The target was a carboxymuconolactone decarboxylase family protein from Actinomycetes.

Target sequence: MAEQGEPGGVGDQRPPSGTNERRERGLEMMRQVYGWEIGDAPGEFFGLTVDHLFGDIWTRPGLSLRDRRLLLVGVLAGQGLNDVLDIQILAALANGELSPDELREIGIFLTHYIGWPLGSKLSVQIDTLIAKHEKRKKKGG

Starting binder sequence: GLSLRERARRALEESDGEDPAEVFQKLQRLVSASPDAFFAFIRAGMMNDDFYDDAQGEDATIESFEAFVDDVFDELDQ

Co-folded model of the target and the binder:
């Protein structure tokens, strides 16, 4: 039906229903960052993640999504949070943000700042995820 | 009441025959109450090739969703 024109609208009429638009802005960004169809859900932690982290922070104009992902990959690799890297790297491949060759360069580069134990783990992970992505491309046609 | 694992299993029992994408969203909503469970669920979905296809509605079976739920909660129990 007619869209409620302006409740969560942008700009001056910025009404209380900006909550719905804020939530949807966050969900859309989260879907791009995860490369996955994430739907709305209840809960304060989920809501803060969607509305603020993805809706307010990832959406800031000063860096592109790709730039922010590259920074995040560096942070996660340096912290050894490889389960989170699974998501970030697969999403970057699926969205066409980073090619396999670029990911291999990232692994080489980061090794020299995060150390060889973490770097070796990242390099193996990158190769594994590239193979998974390529398998999915062949199956999906 | 029921644990997240038990609620997820009940949701699957109630979802027989439903669109796989809708089943996945139902499960995602349930696990969002726990940040650890939510993250494990999303990661497991992206990493499991059979479940990845099921989540996109291509080869869904209730059996594959049950195996997936068990894997997620087995990891969380470590």
């Amino acid at each position: 039906m007619a869209e409620q024109g302006e409740p969560g609208g942008v700009g001056d009429q910025r009404p209380p229903s900006g909550t719905n638009e804020r939530r949807e802005r966050g969900l859309e960004m989260m879907r791009q960052v995860y490369g996955w169809e994430i739907g709305d859900a209840p809960g304060e932690f989920f809501g803060l993640t969607v509305d603020h982290l993805f809706g307010d922070i990832w959406t800031r104009p000063g860096l592109s999504l790709r730039d922010r992902r590259l920074l995040l990959v560096g942070v996660l690799a340096g912290q050894g949070l490889n389960d989170v890297l699974d998501i970030q790297i697969l999403a970057a491949l699926a969205n066409g943000e980073l090619s396999p060759d670029e990911l291999r360069e990232i692994g080489i580069f980061l090794t020299h700042y995060i150390g060889w134990p973490l770097g070796s783990k990242l390099s193996v992970q990158i190769d594994t995820l590239i193979a998974k992505h390529e398998k999915r491309k062949k199956k999906g046609g | 009441g029921l644990s997240l694992r038990e609620r997820a299993r009940r949701a699957l029992e109630e979802s027989d025959g439903e669109d796989p994408a809708e089943v996945f969203q139902k499960l995602q909503r349930l696990v969002s109450a726990s940040p650890d469970a939510f993250f494990a669920f999303i990661r497991a979905g992206m990493m499991n090739d059979d479940f990845y296809d099921d989540a996109q509605g291509e080869d869904a079976t209730i059996e594959s969703f049950e195996a997936f739920v068990d894997d997620v909660f087995d990891e969380l129990d470590q």

Every structure and effect described here was computed, and none was measured.

## Binder positions 32 and 46

Ser32→Ala with Met46→Val left the design a stronger predicted binder, and this mutant became the baseline. In helix 2, alanine gave up serine's hydrogen bond to the backbone of target Pro42 but stayed against target Phe46. In helix 3, valine retained methionine's contacts with target Trp36 and Leu90 and its backbone hydrogen bond to Arg136, while losing Ile87. Smaller side chains may have seated the helices better, although the contacts alone did not explain the gain.

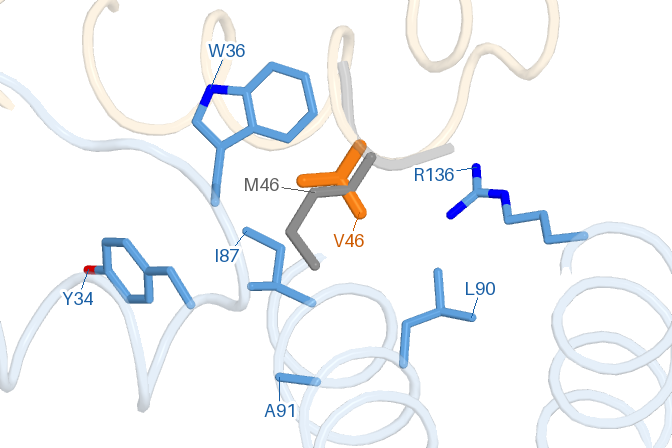
Met46→Val beside target Trp36, Ile87 and Leu90, with the old side chain in gray, the new one in orange and target residues in blue. Only one of the repeated predictions is pictured each time, with dashes for its possible hydrogen bonds; the text follows the consensus of the predictions, so the two can differ.

## Binder positions 55 and 76

The model suggested that Ala55→Met with Leu76→Glu left affinity higher than before, and both were carried forward. Neither position, in helix 4 and a loop respectively, held a steady target contact before or after, so the benefit was presumably indirect. Binder Val46 now reached target Ile87, binder Gln28 and Arg29 added packing on the target's Gly39 and Pro42, and binder Glu75 no longer approached the like-charged target Asp83.

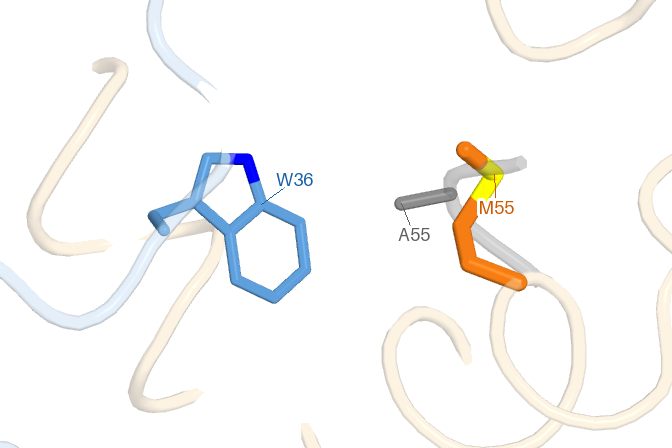
Ala55→Met, shown with target Trp36.

## Binder positions 34 and 56

With Ser34→Asp and Gln56→Lys, predicted binding stayed about level, and the baseline was retained. Neither the loop position 34 nor position 56 in helix 4 engaged the target steadily in either form, which probably explained why the new charges were tolerated. Binder Val46 lost its contact with target Ile87 at no evident cost.

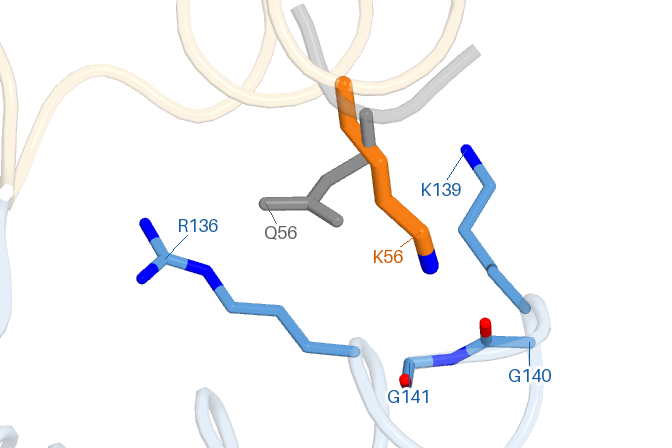
Gln56→Lys, shown with target Arg136 and Lys139.

## Binder positions 46 and 54

Val46→Gln with Asp54→Phe left a far weaker predicted binder, with no reliable bound arrangement, and both were discarded. Valine had rested against target Trp36, Ile87 and Leu90, a nonpolar patch where a glutamine amide would probably lack hydrogen-bond partners. Binder Asp54 had made no steady contact, but a contribution from its replacement could not be excluded.

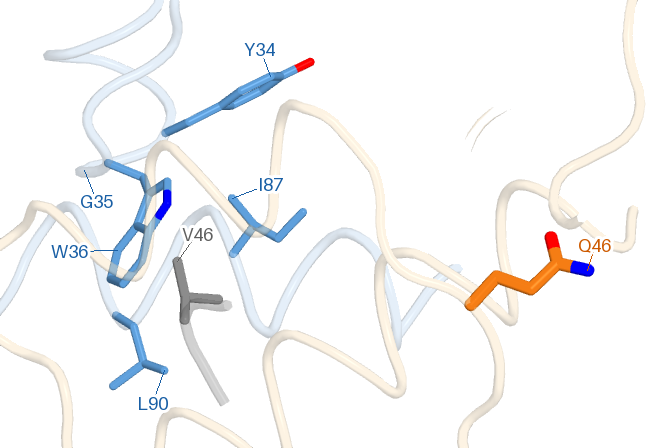
Val46→Gln near target Trp36, Ile87 and Leu90, with the mutant laid onto the earlier design's pose.

## Binder positions 45 and 48

According to the model, Gly45→Ile with Asn48→Asp left affinity lower than before, so neither was kept. Isoleucine in helix 3 pressed on target Trp36, which glycine had only grazed, while aspartate lost the loop's faint contact with target Arg136. Binder Val46 parted from target Trp36, and binder Gln25 lost its hydrogen bond to target Gly39. The branched side chain may have gained its contact by displacing its neighbors.

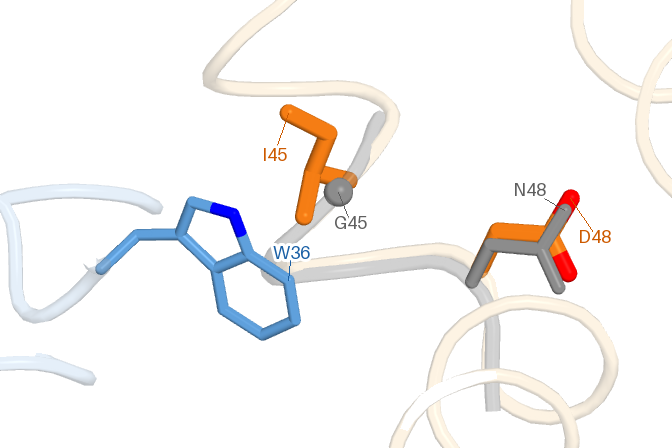
Gly45→Ile and Asn48→Asp, shown with target Trp36.

## Binder positions 45 and 49

Predicted binding went down with Gly45→Val and Asp49→Arg, and the baseline stood. Valine likewise met target Trp36. In helix 4, Asp49 had formed salt bridges with target Lys132 and Arg136; arginine lay against Trp36 and Arg136 instead, bringing like charges together. Binder Asp53 also lost its salt bridge to target Lys139, consistent with this basic surface preferring acidic partners.

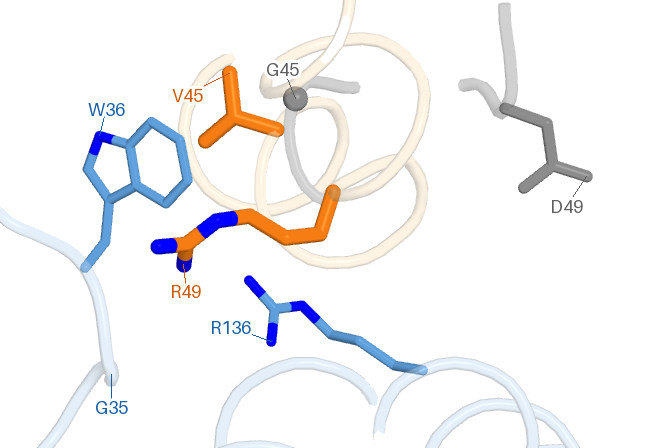
Asp49→Arg and Gly45→Val near target Trp36 and Arg136, with the old binder laid onto the new pose.

## Binder positions 28, 39 and 49

Gln28→Glu, Phe39→His and Asp49→Gln made for a much weaker predicted binder that could not be placed with confidence, and were rejected. Gln28 had hydrogen-bonded to the backbone of target Gly39, Phe39 had covered target Asp83, Val84 and Ile87, and Asp49 had supplied salt bridges. The mutations removed an amide donor, a hydrophobic ring and a negative charge at once, so the loss could not be apportioned.

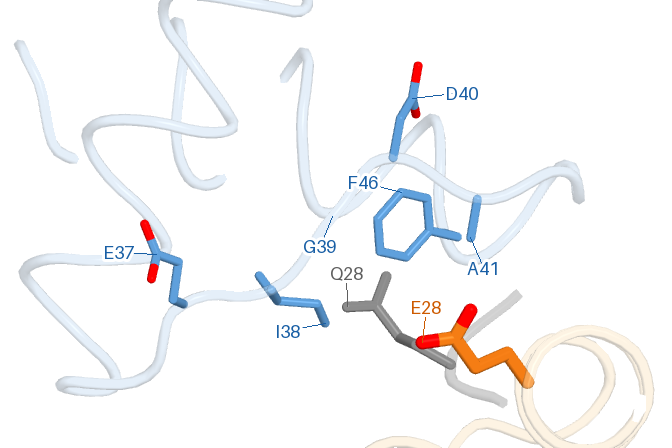
Gln28→Glu beside the target loop from Glu37 to Ala41.

## Binder positions 28 and 53

The model put affinity far lower after Gln28→Met with Asp53→Gly, and neither was retained. Methionine, unable to reproduce glutamine's hydrogen bond to target Gly39, lay against target Ala41 and Pro42 instead. Glycine removed the salt bridge to target Lys139 and may have loosened helix 4. New packing elsewhere evidently did not compensate for the lost polar anchors.

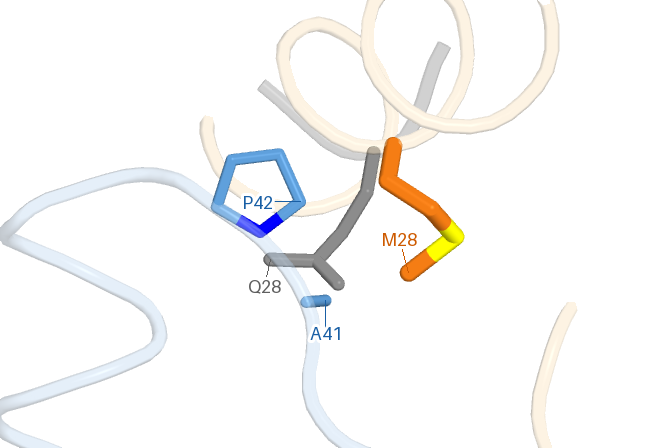
Gln28→Met near target Ala41 and Pro42, with the old binder laid onto the new pose.

## Binder positions 24, 45 and 52

With Phe24→Tyr, Gly45→Ala and Tyr52→Phe, predicted binding fell sharply, leaving the baseline unchanged. All three positions bordered target Trp36. Tyrosine at 24, in helix 2, lost its hold on that ring, alanine gained one, and phenylalanine at 52, in helix 4, kept it but left target Arg136. Moving hydroxyl groups around this site may have disturbed the fit, though no single mutation could be blamed.

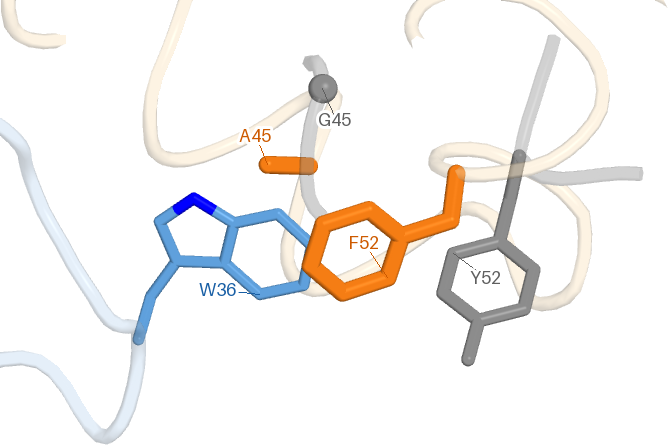
Tyr52→Phe and Gly45→Ala near target Trp36, with the old binder laid onto the new pose.

## Binder positions 43, 45 and 46

Arg43→Tyr, Gly45→Val and Val46→Leu left the binder far weaker in prediction, without a dependable docking geometry, and were dropped. Arg43 in helix 3 had paired with target Asp83 and Asp86, charges that tyrosine could not balance. The other mutations added bulk beside target Trp36, so lost charge pairing and crowding were both plausible causes.

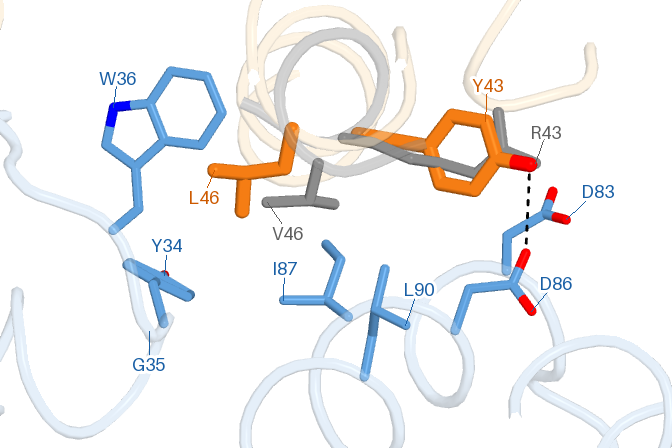
Val46→Leu and Arg43→Tyr, shown with target Trp36, Asp83, Asp86, Ile87 and Leu90.

## Binder positions 46 and 47

The model indicated that Val46→Ile with Met47→Glu left affinity far below the baseline's, with no settled binding mode, and neither was adopted. Met47 in helix 3 had lain against target Asp86, Leu129 and Lys132. Glutamate would put a charge beside both a leucine and another carboxylate, a likely penalty, although even isoleucine's extra carbon might have crowded the neighboring site.

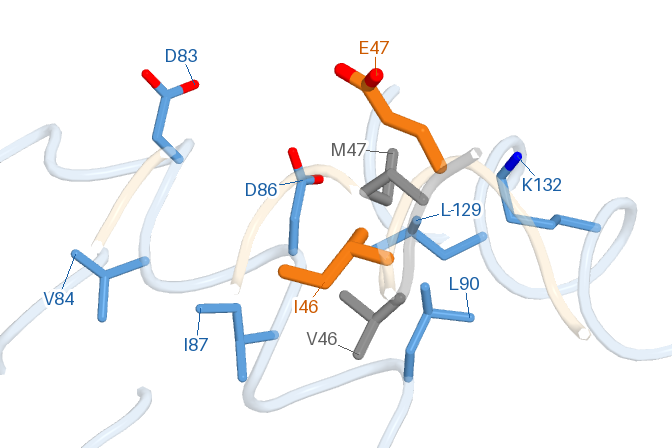
Val46→Ile and Met47→Glu near target Asp86, Ile87, Leu90, Leu129 and Lys132, with the mutant laid onto the earlier design's pose.

## Binder positions 32 and 52

Predicted binding dropped steeply with Ala32→Gln and Tyr52→Phe, and both were set aside. Glutamine pressed on target Phe46, which alanine had only brushed in the baseline, and phenylalanine again kept target Trp36 but lost Arg136. Binder Gln25 and Gln28 both lost hydrogen bonds to target Gly39, suggesting that helix 2 had shifted along the target loop.

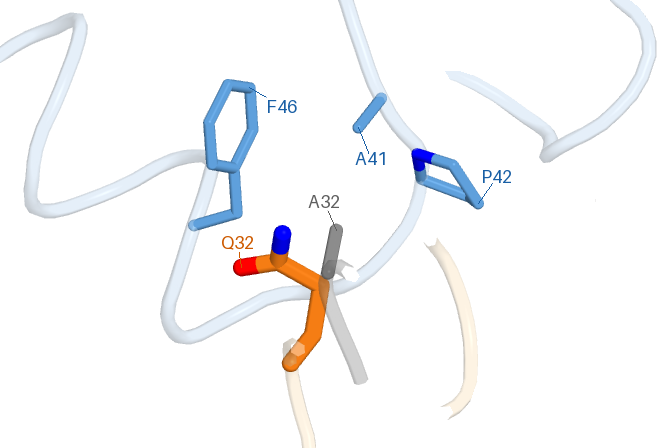
Ala32→Gln beside target Ala41, Pro42 and Phe46.

## Binder positions 35, 38 and 49

Pro35→Asp, Phe38→Leu and Asp49→Asn gave a far weaker predicted binder with no trustworthy placement, and were not kept. Early in helix 3, Pro35 had rested on target Phe45, and Phe38 on target Met30 and Phe46. A charge and a smaller side chain probably suited this hydrophobic surface poorly, while asparagine could not form the salt bridges of Asp49.

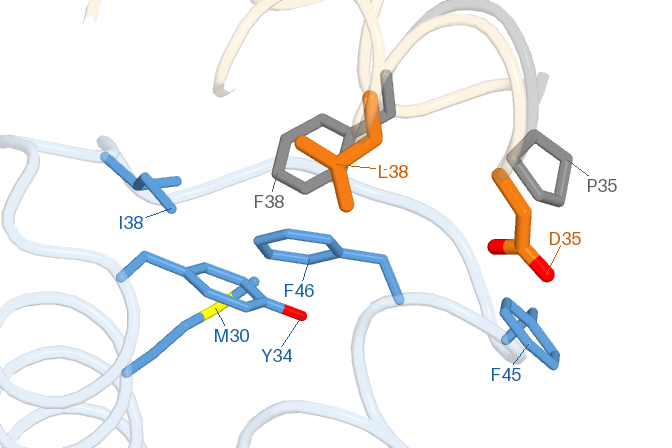
Phe38→Leu and Pro35→Asp, shown with target Met30, Phe45 and Phe46.

## Binder positions 28, 32 and 52

In the model, Gln28→Met, Ala32→Asp and Tyr52→Met lowered affinity, so the baseline remained. Aspartate, unlike alanine, hydrogen-bonded to the backbone of target Glu44, Phe45 and Phe46. However, Met28 lost the bond to target Gly39 and merely skimmed Ala41, while Met52 held target Trp36 without Arg136. The new bonds apparently did not repay these losses.

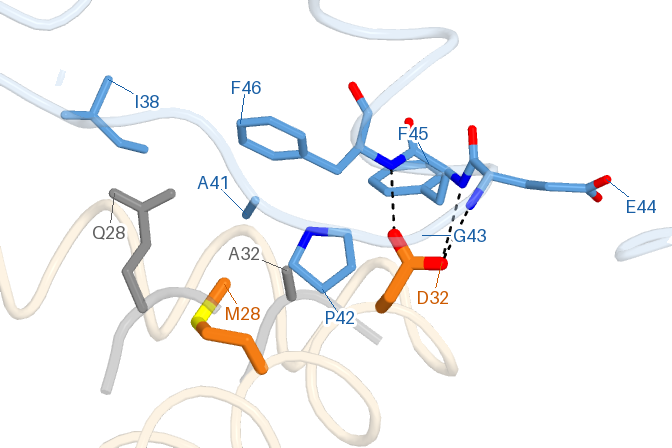
Ala32→Asp and Gln28→Met beside the target stretch from Ala41 to Phe46.

## Binder positions 38 and 39

Predicted binding declined with Phe38→Leu and Phe39→Tyr, and neither was carried forward. Leucine kept target Phe46 but no longer reached Met30. Tyrosine left target Asp83, Val84 and Ile87 to pack against and hydrogen-bond with target Tyr34. Reduced hydrophobic coverage along helix 3 may have outweighed the added bond.

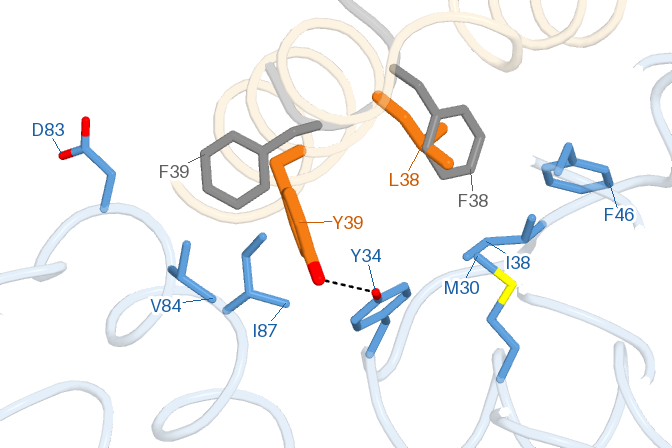
Phe39→Tyr and Phe38→Leu, shown with target Met30, Tyr34, Phe46, Val84 and Ile87.

## Binder positions 45, 48 and 56

Gly45→Ala, Asn48→Asp and Gln56→Lys left a stronger predicted binder, which became the baseline. Alanine settled against target Trp36, as did binder Met55. Aspartate, like asparagine, only grazed target Arg136, and lysine made no steady contact. A methyl group plausibly filled the space beside the tryptophan while stabilizing helix 3. Yet each mutation had appeared earlier in an unimproved mutant, so any benefit seemed to depend on context.

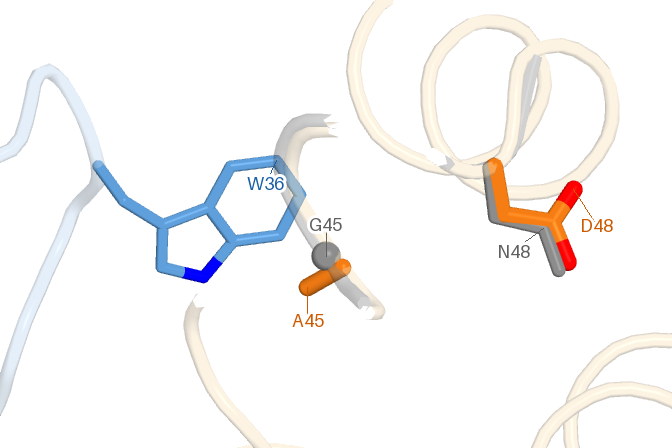
Gly45→Ala and Asn48→Asp, shown with target Trp36.

## Binder positions 24 and 42

The model suggested that Phe24→Ile with Ile42→Leu left affinity lower, and both were declined. Isoleucine at 24 failed to reach target Trp36. In helix 3, leucine at 42 kept target Tyr34 but exchanged Ile38 for Trp36 and Ile87. Touching the tryptophan from this new position apparently did not make up for the contacts given away.

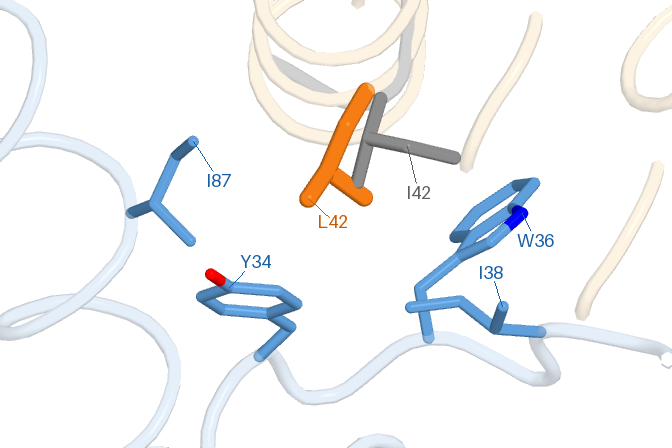
Ile42→Leu among target Tyr34, Trp36, Ile38 and Ile87.

## Binder positions 28, 39 and 49

With Gln28→Tyr, Phe39→Leu and Asp49→Asn, predicted binding went down, and the baseline held. Tyrosine preserved the hydrogen bond to target Gly39 and added contact with Ala41, while leucine moved from the target's Asp83, Val84 and Ile87 to Tyr34. Asparagine still touched target Arg136 but formed neither salt bridge, a likely cost, since every mutant lacking Asp49 had fared worse.

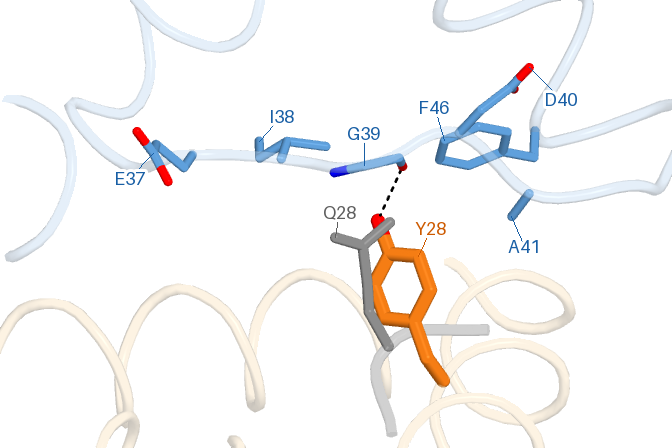
Gln28→Tyr beside the target loop from Glu37 to Ala41.

## Binder positions 24 and 39

Phe24→Gln with Phe39→Ile left a stronger predicted binder, and both were kept. Glutamine maintained the packing on target Trp36 and added a hydrogen bond to it, whereas tyrosine and isoleucine had lost contact. Ile39 turned from target Asp83, Val84 and Ile87 to Tyr34, and binder Ile42 and Val46 took up contact with Ile87. Binder Gln28 gained a hydrogen bond to the backbone of target Glu37. Since tyrosine and leucine at 39 had also reached Tyr34 in poorer mutants, that move alone probably did not explain the gain.

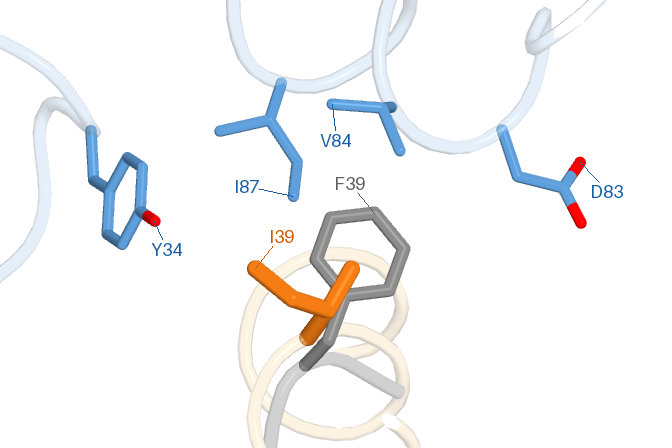
Phe39→Ile, shown with target Tyr34, Asp83, Val84 and Ile87.

## The resulting design

The best design combined Phe24→Gln, Ser32→Ala, Phe39→Ile, Gly45→Ala, Met46→Val, Asn48→Asp, Ala55→Met, Gln56→Lys and Leu76→Glu. It was predicted to bind far better than the starting design, through a confidently modelled interface.

Final binder sequence: GLSLRERARRALEESDGEDPAEVQQKLQRLVAASPDAFIAFIRAAVMDDDFYDDMKGEDATIESFEAFVDDVFDEEDQ

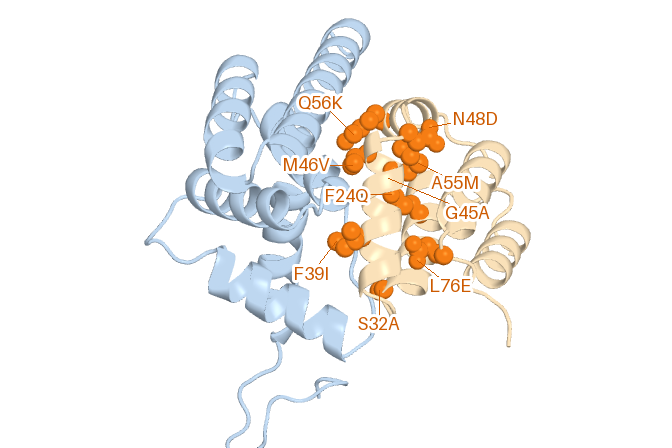
The whole final complex, with the target in pale blue, the binder in pale orange and side chains that differ from the start as orange spheres.

## What the predictions favored

The predictions favored a binder that enclosed target Trp36, using Gln24 as a hydrogen-bond partner, compact Ala45 and Val46, and Ile42, Phe51, Tyr52, Met55 and Lys56 for further packing. Nonpolar side chains suited the adjoining surface, with binder Pro35 on target Phe45, Phe38 on target Met30 and Phe46, Ile39 on target Tyr34, and Met47 on target Leu129. Around this core, they favored binder Gln28 against the backbone of target Glu37 and Gly39, a small residue at binder position 32, and complementary charges: binder Arg43 for target Asp83 and Asp86, binder Asp49 for target Lys132 and Arg136, and binder Asp53 for target Lys139.

Because mutations always came in groups, the preferences at single positions remained inferences. On that basis, the changes to avoid in the binder were side chains larger than alanine at 45 or valine at 46, a charge at 35 or 47, a smaller residue at 38, replacement of Gln28 or Tyr52, and above all the removal or reversal of the paired charges.